# Designing a minibinder against a YbjN domain protein

The target is a bacterial YbjN domain-containing protein. Its binding site is a set of helices, bordered by loops and strands, that mixes hydrophobic and charged side chains.

Target sequence: MRTTQDIENYLTQLGADYKVIKEGLWMVNLKDVDIDNLVISYVPPLVVFRINLMPVPEKRREEFFKRLLELNAMEMIHGAYGLEGDKIVLIDTLQVENLDLNEIQASIEALYFAVSHHFQELTAYLK

Starting binder, a helical protein of 74 residues: MKLTEKEVREVAIQFLRMFPRKKLAKGRFTKEDFKDFVEKSGNPIYEEFSEEIVEETLEEAERIIREFKKILKR

A model of the two together, with the target as the first chain:
Amino acid sequence: MRTTQDIENYLTQLGADYKVIKEGLWMVNLKDVDIDNLVISYVPPLVVFRINLMPVPEKRREEFFKRLLELNAMEMIHGAYGLEGDKIVLIDTLQVENLDLNEIQASIEALYFAVSHHFQELTAYLK
Amino acid sequence: MKLTEKEVREVAIQFLRMFPRKKLAKGRFTKEDFKDFVEKSGNPIYEEFSEEIVEETLEEAERIIREFKKILKR
């Protein structure tokens, strides 16, 4: 069974730029993207990767949500866009059981990929 | 048949999505990997891809994984 120390060791081995906010909660800095941070939560039996991306636009919401669904289907390696209240989030989840360093790497990199390739298009809806 | 750059990228993303997470970091993919993807995808259009399109797709998949390495030290 993986512990918070195991996950923290994996983040260190990956060379991630992270801070421990509290036990089981890490904040990872994503270079070269104009967003806050990726948050990793240890909530057994899951590990959750999360980015708070942007507010829901005030205009063209139907077009915007359709585009998010298309991106989820066609342009996500892992994870998905979601709606939480009035905010758009990116989320990926892993099972703690048999979790290894490569799976954590894949989740972080997939969410970074989505932000780096989609952010400009999506934030254009805020104007 | 030929694919646009965007279409090659979209296929590469679908390929990477179905590739085992634990092995993605290796960043090397073979024609056998693509054949497995085609069988699992259930999309008959992929069966019609020429060897050139398959190679372009695998090269794009590898390029995407190299882009990942800019984030983390690995």

At the outset, binder helix 1 lies along target residues N72 to I77. Helix 2 reaches toward the target's D92 and D100, and helix 5 rests against its E109, Y112 and F113.

All structures here are computer models, and the effects on binding are predicted from them, not measured. Each mutant is compared with the parent, meaning the best design so far. Changes always refer to binder residues.

## Helix 2 and the acidic side of the site

K23R is flagged as probably binding more loosely than the parent. Neither side chain holds a steady contact with the target, so there is no direct explanation. Elsewhere, the binder's R17, R21 and K22 lose hydrogen bonds to the target's N72, H78 and N98, respectively, despite some added packing. The starting design remains the parent.

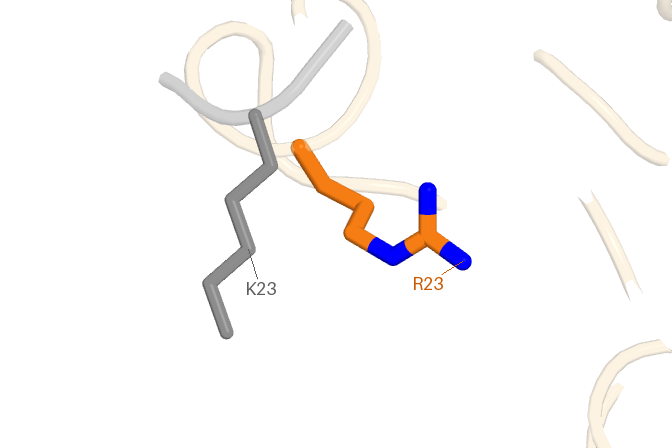
K23R is shown with no target residue close enough to draw, in the close-up colours of gray for the old side chain, orange for the new and blue for the target. Only one of the repeated predictions is pictured each time, with dashes for its possible hydrogen bonds; the text goes by what most predictions agree on, which may be fewer bonds.

For R21N+L72Y, the prediction is a large loss of binding. In the parent, R21 forms a salt bridge with the target's D92, hydrogen bonds to H78 and S107, and lies against H78 and L94. On helix 5, L72 touches the target's L14, A16 and E109. The mutant has no reliable placement on the target, and the blame cannot be divided between its changes.

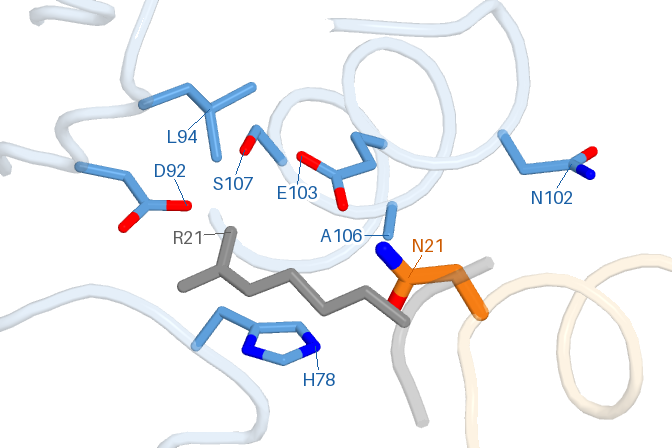
R21N is shown near target residues H78, D92, L94 and S107.

The predicted effect of R21T+F68K on binding is strongly unfavorable. Threonine lacks arginine's reach and charge, while lysine puts a charge where F68 meets the target's I77, E109 and F113. Either could be costly, and again no dependable binding geometry emerges.

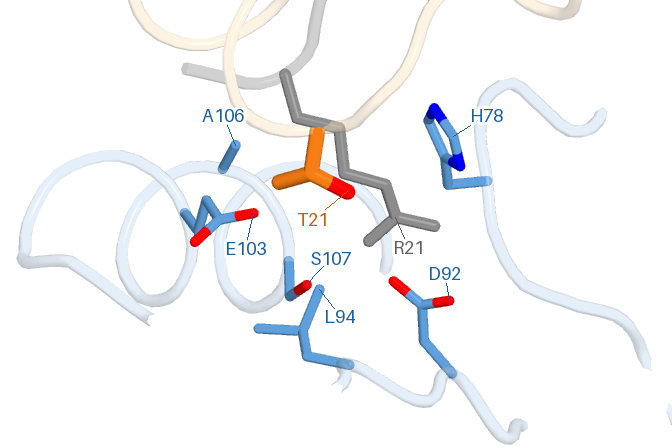
R21T is shown with target residues H78, D92, L94 and S107.

With R21Y, the modelled complex weakens sharply. This single change is enough to leave the binder's position uncertain. Tyrosine is large and can hydrogen bond, but it cannot form a salt bridge with the target's D92, which suggests that bulk is no substitute for a long, positive side chain.

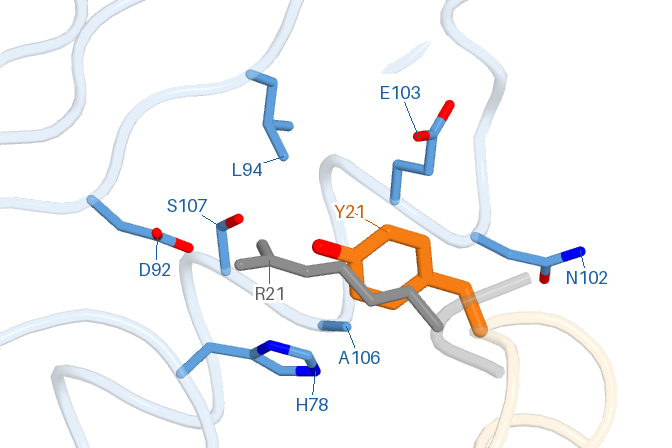
R21Y is shown among target residues H78, D92, L94 and S107.

R21D probably binds less tightly than the parent. Aspartate is short and brings a negative charge toward the target's D92 and E103. Repulsion is plausible, although the modelled placement is too uncertain to show it. R21 stays.

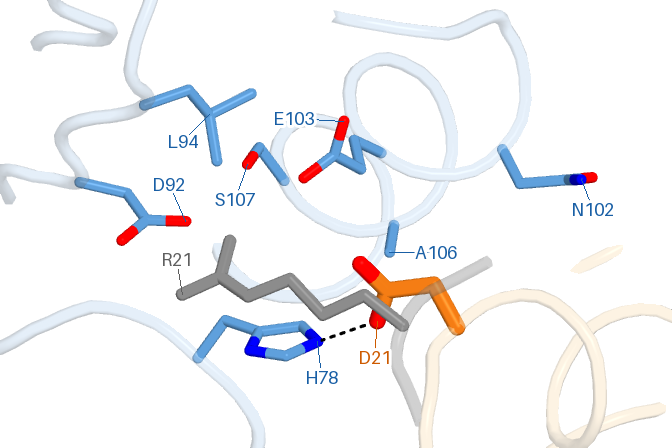
R21D is shown near target residues H78, D92, S107 and E103.

## Helix 5 and the binder's tail

The predicted result of R74L is essentially no change in binding. The arginine at the binder's C-terminus has no lasting contact, and leucine only grazes the target's G15. With little to lose or gain here, the parent is retained.

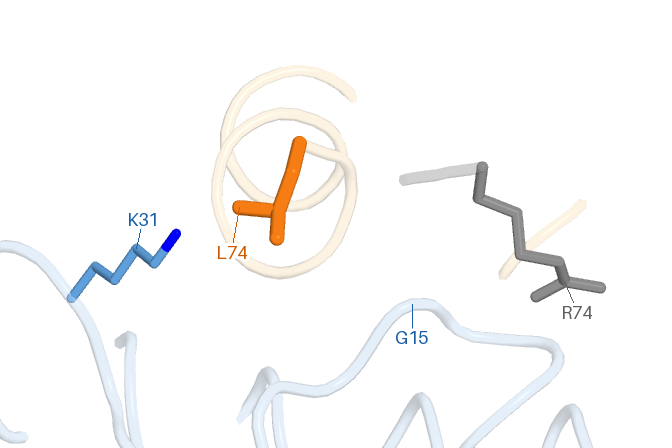
R74L is shown near target residues G15 and K31, with the old binder laid onto the new pose.

F68M has a favorable predicted effect on binding. Methionine keeps the phenylalanine's contacts with the target's I77, E109 and F113 and adds A110, while the binder's E67 comes to rest on F113. A slimmer, flexible side chain may fit this space more easily than a rigid ring. This mutant becomes the parent.

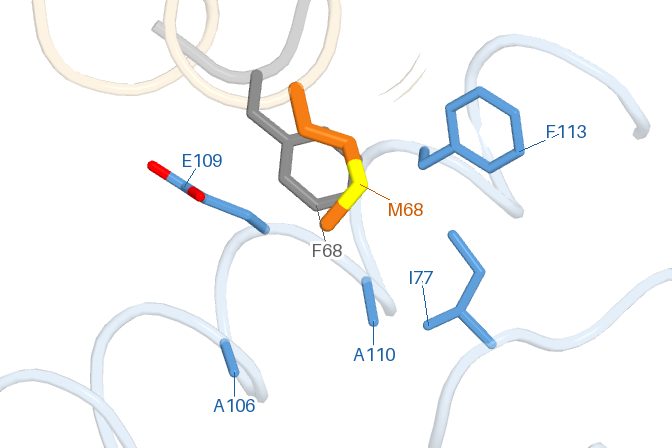
F68M is shown against target residues I77, E109, A110 and F113.

With R74K, the complex is expected to hold about as well as before. Arginine brushes the target's K31 in this parent, whereas lysine forms a salt bridge with D32. An ion pair at a chain end, probably mobile and wet, may be worth little. The change is not kept.

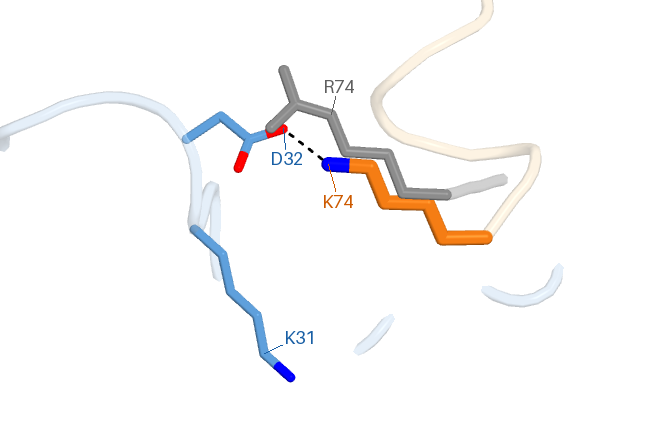
R74K is shown beside target residues K31 and D32.

## Helices 1 and 2 along the target's loops

R17K is probably indistinguishable from the parent in binding. On helix 1, R17 hydrogen bonds to the backbone of the target's N72, A73 and M76. Lysine keeps the bonds to N72 and A73, gives up M76 and leans on I77, while the binder's R74 picks up the target's L14 and Q105. Either long, positive donor seems able to serve, and R17 stays.

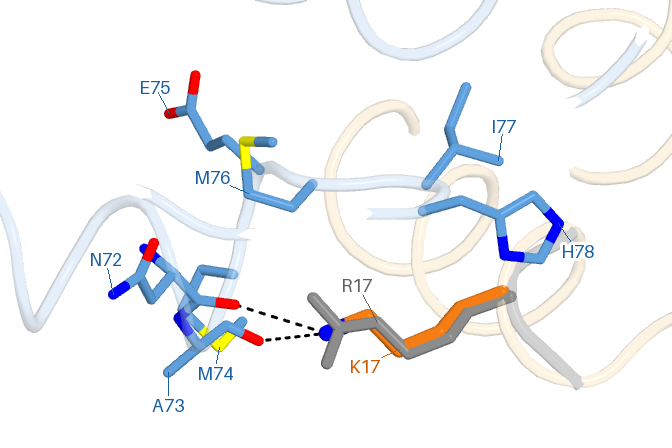
R17K is shown along target residues N72 to H78.

The prediction for L16Q is a large loss of binding. Leucine sits against the target's I77, which glutamine scarcely reaches. The binder's R17, R21 and K22 also lose their hydrogen bonds to the target's N72, H78 and N98. A polar amide is presumably a poor partner for isoleucine, and losing this hydrophobic support may unsettle the neighbors. L16 is retained.

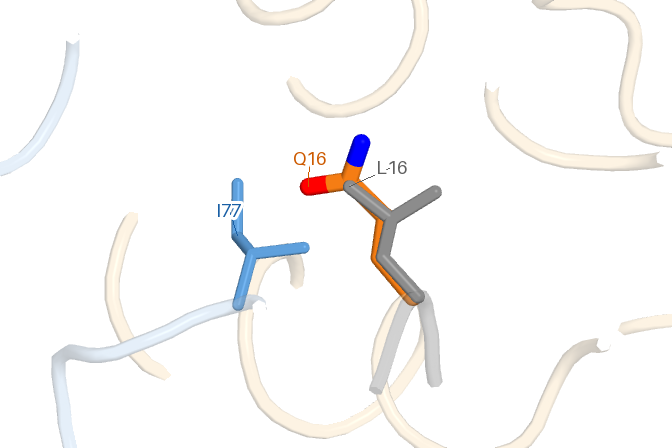
L16Q is shown next to target residue I77.

K22R has no appreciable predicted effect on binding. Both side chains form salt bridges with the target's D100 and E103, and the binder's backbone still hydrogen bonds to N102. Only the bond to the target's N98 backbone is lost. Positive charge appears to matter more than which residue supplies it, and the parent keeps K22.

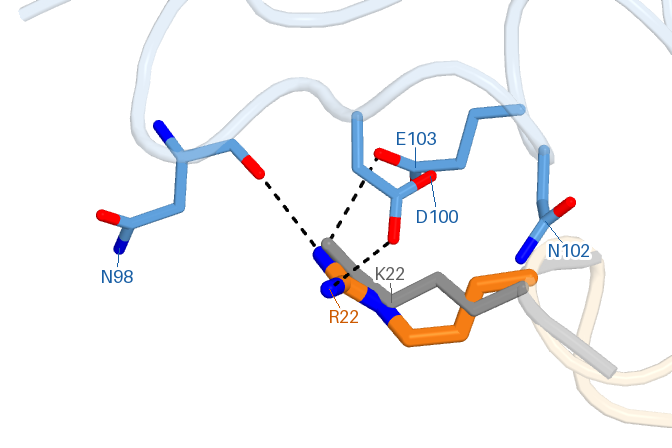
K22R is shown with target residues N98, D100, N102 and E103.

With R21N, now alone and in the parent carrying M68, the modelled complex weakens. Asparagine still hydrogen bonds to the target's H78 and settles against N102, E103 and A106, but it loses D92, L94 and S107. The binder's K22 also lets go of the target's N98 and D100. Like every replacement tried at 21, asparagine lacks arginine's combination of length and positive charge, the likely common cause. R21 stays.

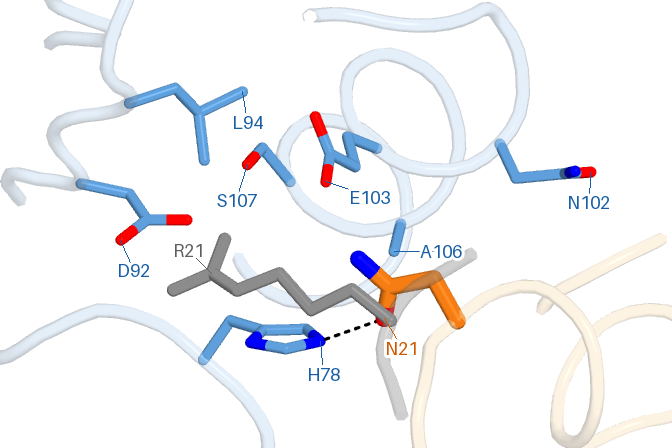
R21N is shown among target residues H78, D92, N102, E103 and A106.

A25S probably binds much as the parent does. Alanine, on helix 2, lightly touches the target's N102 and Q105, and serine adds a hydrogen bond to N102. That bond may merely replace one to water. The change is not carried forward.

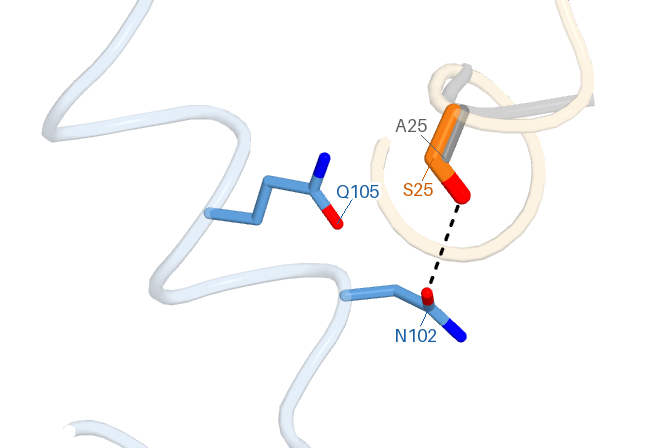
A25S is shown beside target residues N102 and Q105.

## Helices 1 and 5 around the target's E109 and F113

For R17P+K69R, the predicted outcome is a heavy loss of binding. Proline cannot make R17's hydrogen bonds to the target backbone and tends to disrupt helices. K69R conservatively replaces a residue that only skims the target's Q105 and E109. Proline is the likelier culprit, but neither change is tested alone, and the mutant has no trustworthy binding geometry. The parent stands.

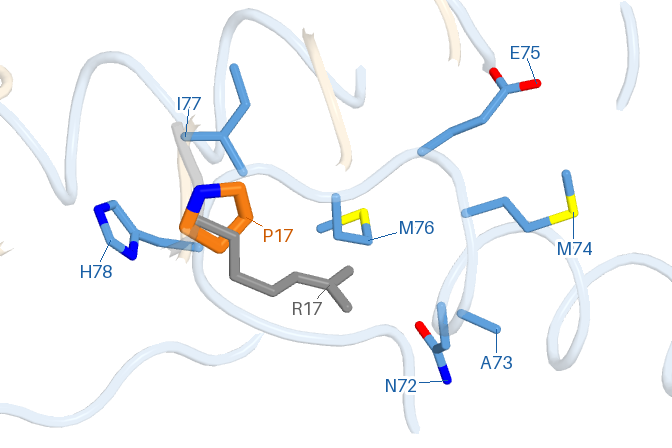
R17P is shown near target residues N72 to H78.

The predicted effect of M68A+L72F on binding is favorable. Alanine gives up the target's I77, A110 and F113, keeping only E109. Phenylalanine retains the leucine's contacts with the target's A16, I108 and E109 and adds L14 and Q105. The binder's K69 gains a salt bridge with the target's E109, though its E67 leaves F113 and H117. Shrinking one side chain while enlarging another a turn away may seat helix 5 better, but the credit belongs to the pair. Both changes enter the parent.

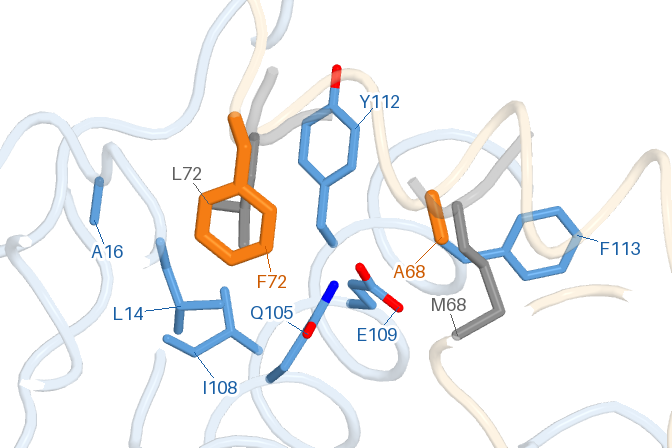
M68A+L72F is shown against target residues L14, A16, Q105, I108, E109 and F113.

With K69Y, the complex is expected to weaken. Tyrosine trades the salt bridge with the target's E109 for contact with Q105, and the binder's R9 and A25 lose their packing on the target's H117 and Q105. The ring apparently does not repay these losses, so K69 stays.

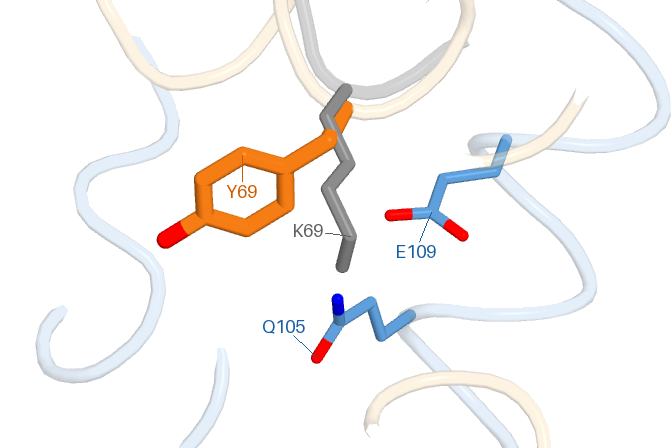
K69Y is shown with target residues Q105 and E109.

E10R is likely to bind about as tightly as the parent. On helix 1, E10 touches the target's M74 but lies near the like charge of E75. Arginine forms a salt bridge with E75, yet loses M74 and approaches the target's positive R67. The binder's R9 also loses its hydrogen bond to the target's H117. These effects may cancel, and E10 is retained.

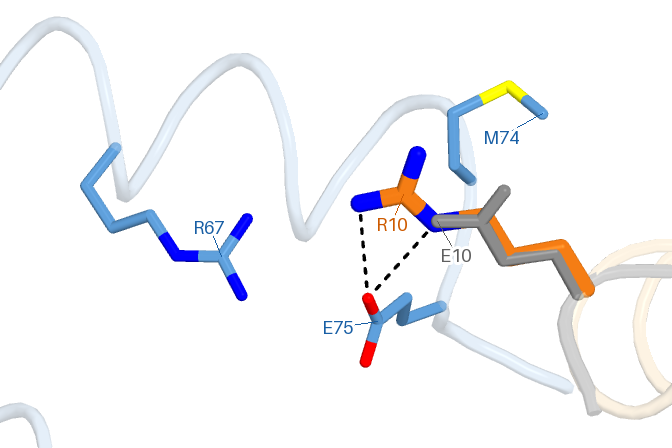
E10R is shown among target residues R67, M74 and E75.

The prediction for R9F is a gain in binding. Arginine contacts only the target's H117, by packing and a hydrogen bond, whereas phenylalanine spreads over E75, F113 and H117. The binder's I64 and E67 also gain contact with the target's I77 and F113, respectively, although I13 leaves I77 and F72 leaves Q105. Covering this partly aromatic surface seems worth more than the hydrogen bond. This mutant becomes the parent.

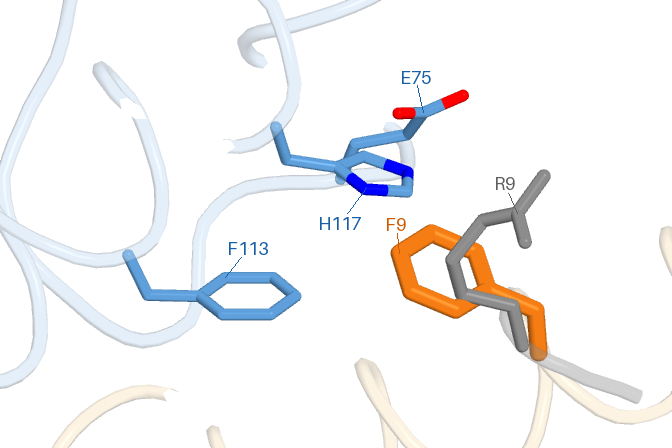
R9F is shown against target residues E75, F113 and H117.

F72P has a roughly neutral predicted effect on binding. Phenylalanine lies on the target's L14, A16, I108 and E109, while proline meets L30, K31 and Y112. The binder's K70, K73 and R74 gain hydrogen bonds to the target's Y112, L14 and G15, respectively. The end of the chain appears to rearrange, with new contacts compensating for the old. F72 is kept.

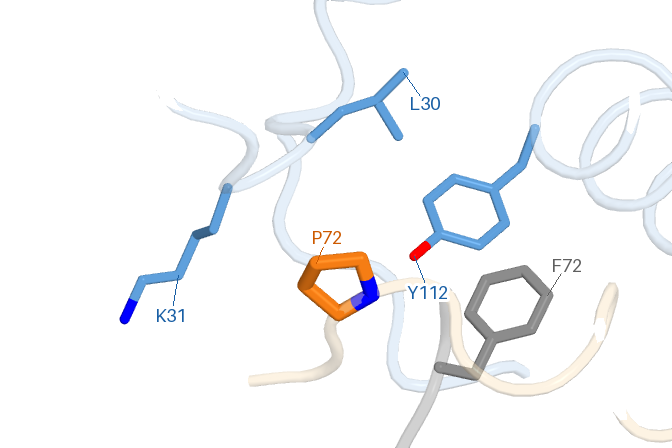
F72P is shown near target residues L30, K31 and Y112, with the old binder laid onto the new pose.

## The whole interface

The best design differs from the start by R9F+F68A+L72F. It is predicted to bind far better, and its interface is modelled with confidence.

Final sequence: MKLTEKEVFEVAIQFLRMFPRKKLAKGRFTKEDFKDFVEKSGNPIYEEFSEEIVEETLEEAERIIREAKKIFKR

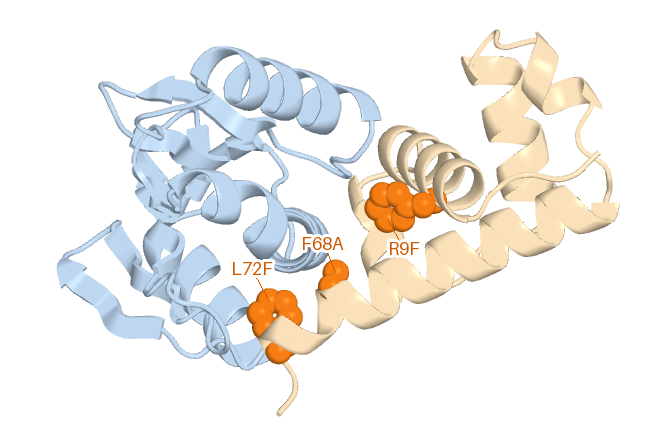
The final complex is shown with the target in pale blue, the binder in pale orange and the side chains that differ from the start as orange spheres.

The predictions favor a binder with positive side chains facing the target's acids. Arginine at binder position 21 is preferred over every replacement tried, and it reaches the target's D92, H78 and S107. Lysine or arginine suits position 22, beside the target's D100 and E103, and also position 17, where it donates hydrogen bonds to the target backbone. Lysine at 69 pairs with the target's E109.

They also favor hydrophobic cover, with leucine at binder position 16 against the target's I77 and phenylalanine at 9 over its F113 and H117. On helix 5, methionine at 68 improves on phenylalanine, and alanine at 68 together with phenylalanine at 72 does better still, although proline is tolerated at 72.

The predictions argue against short, neutral or acidic residues at binder position 21, glutamine at 16, tyrosine at 69 and, for unclear reasons, arginine at 23. Proline at 17 and lysine at 68 are suspect, though each appears only alongside another change. Extra polar contacts at 10, 25 and 74 bring no clear predicted benefit.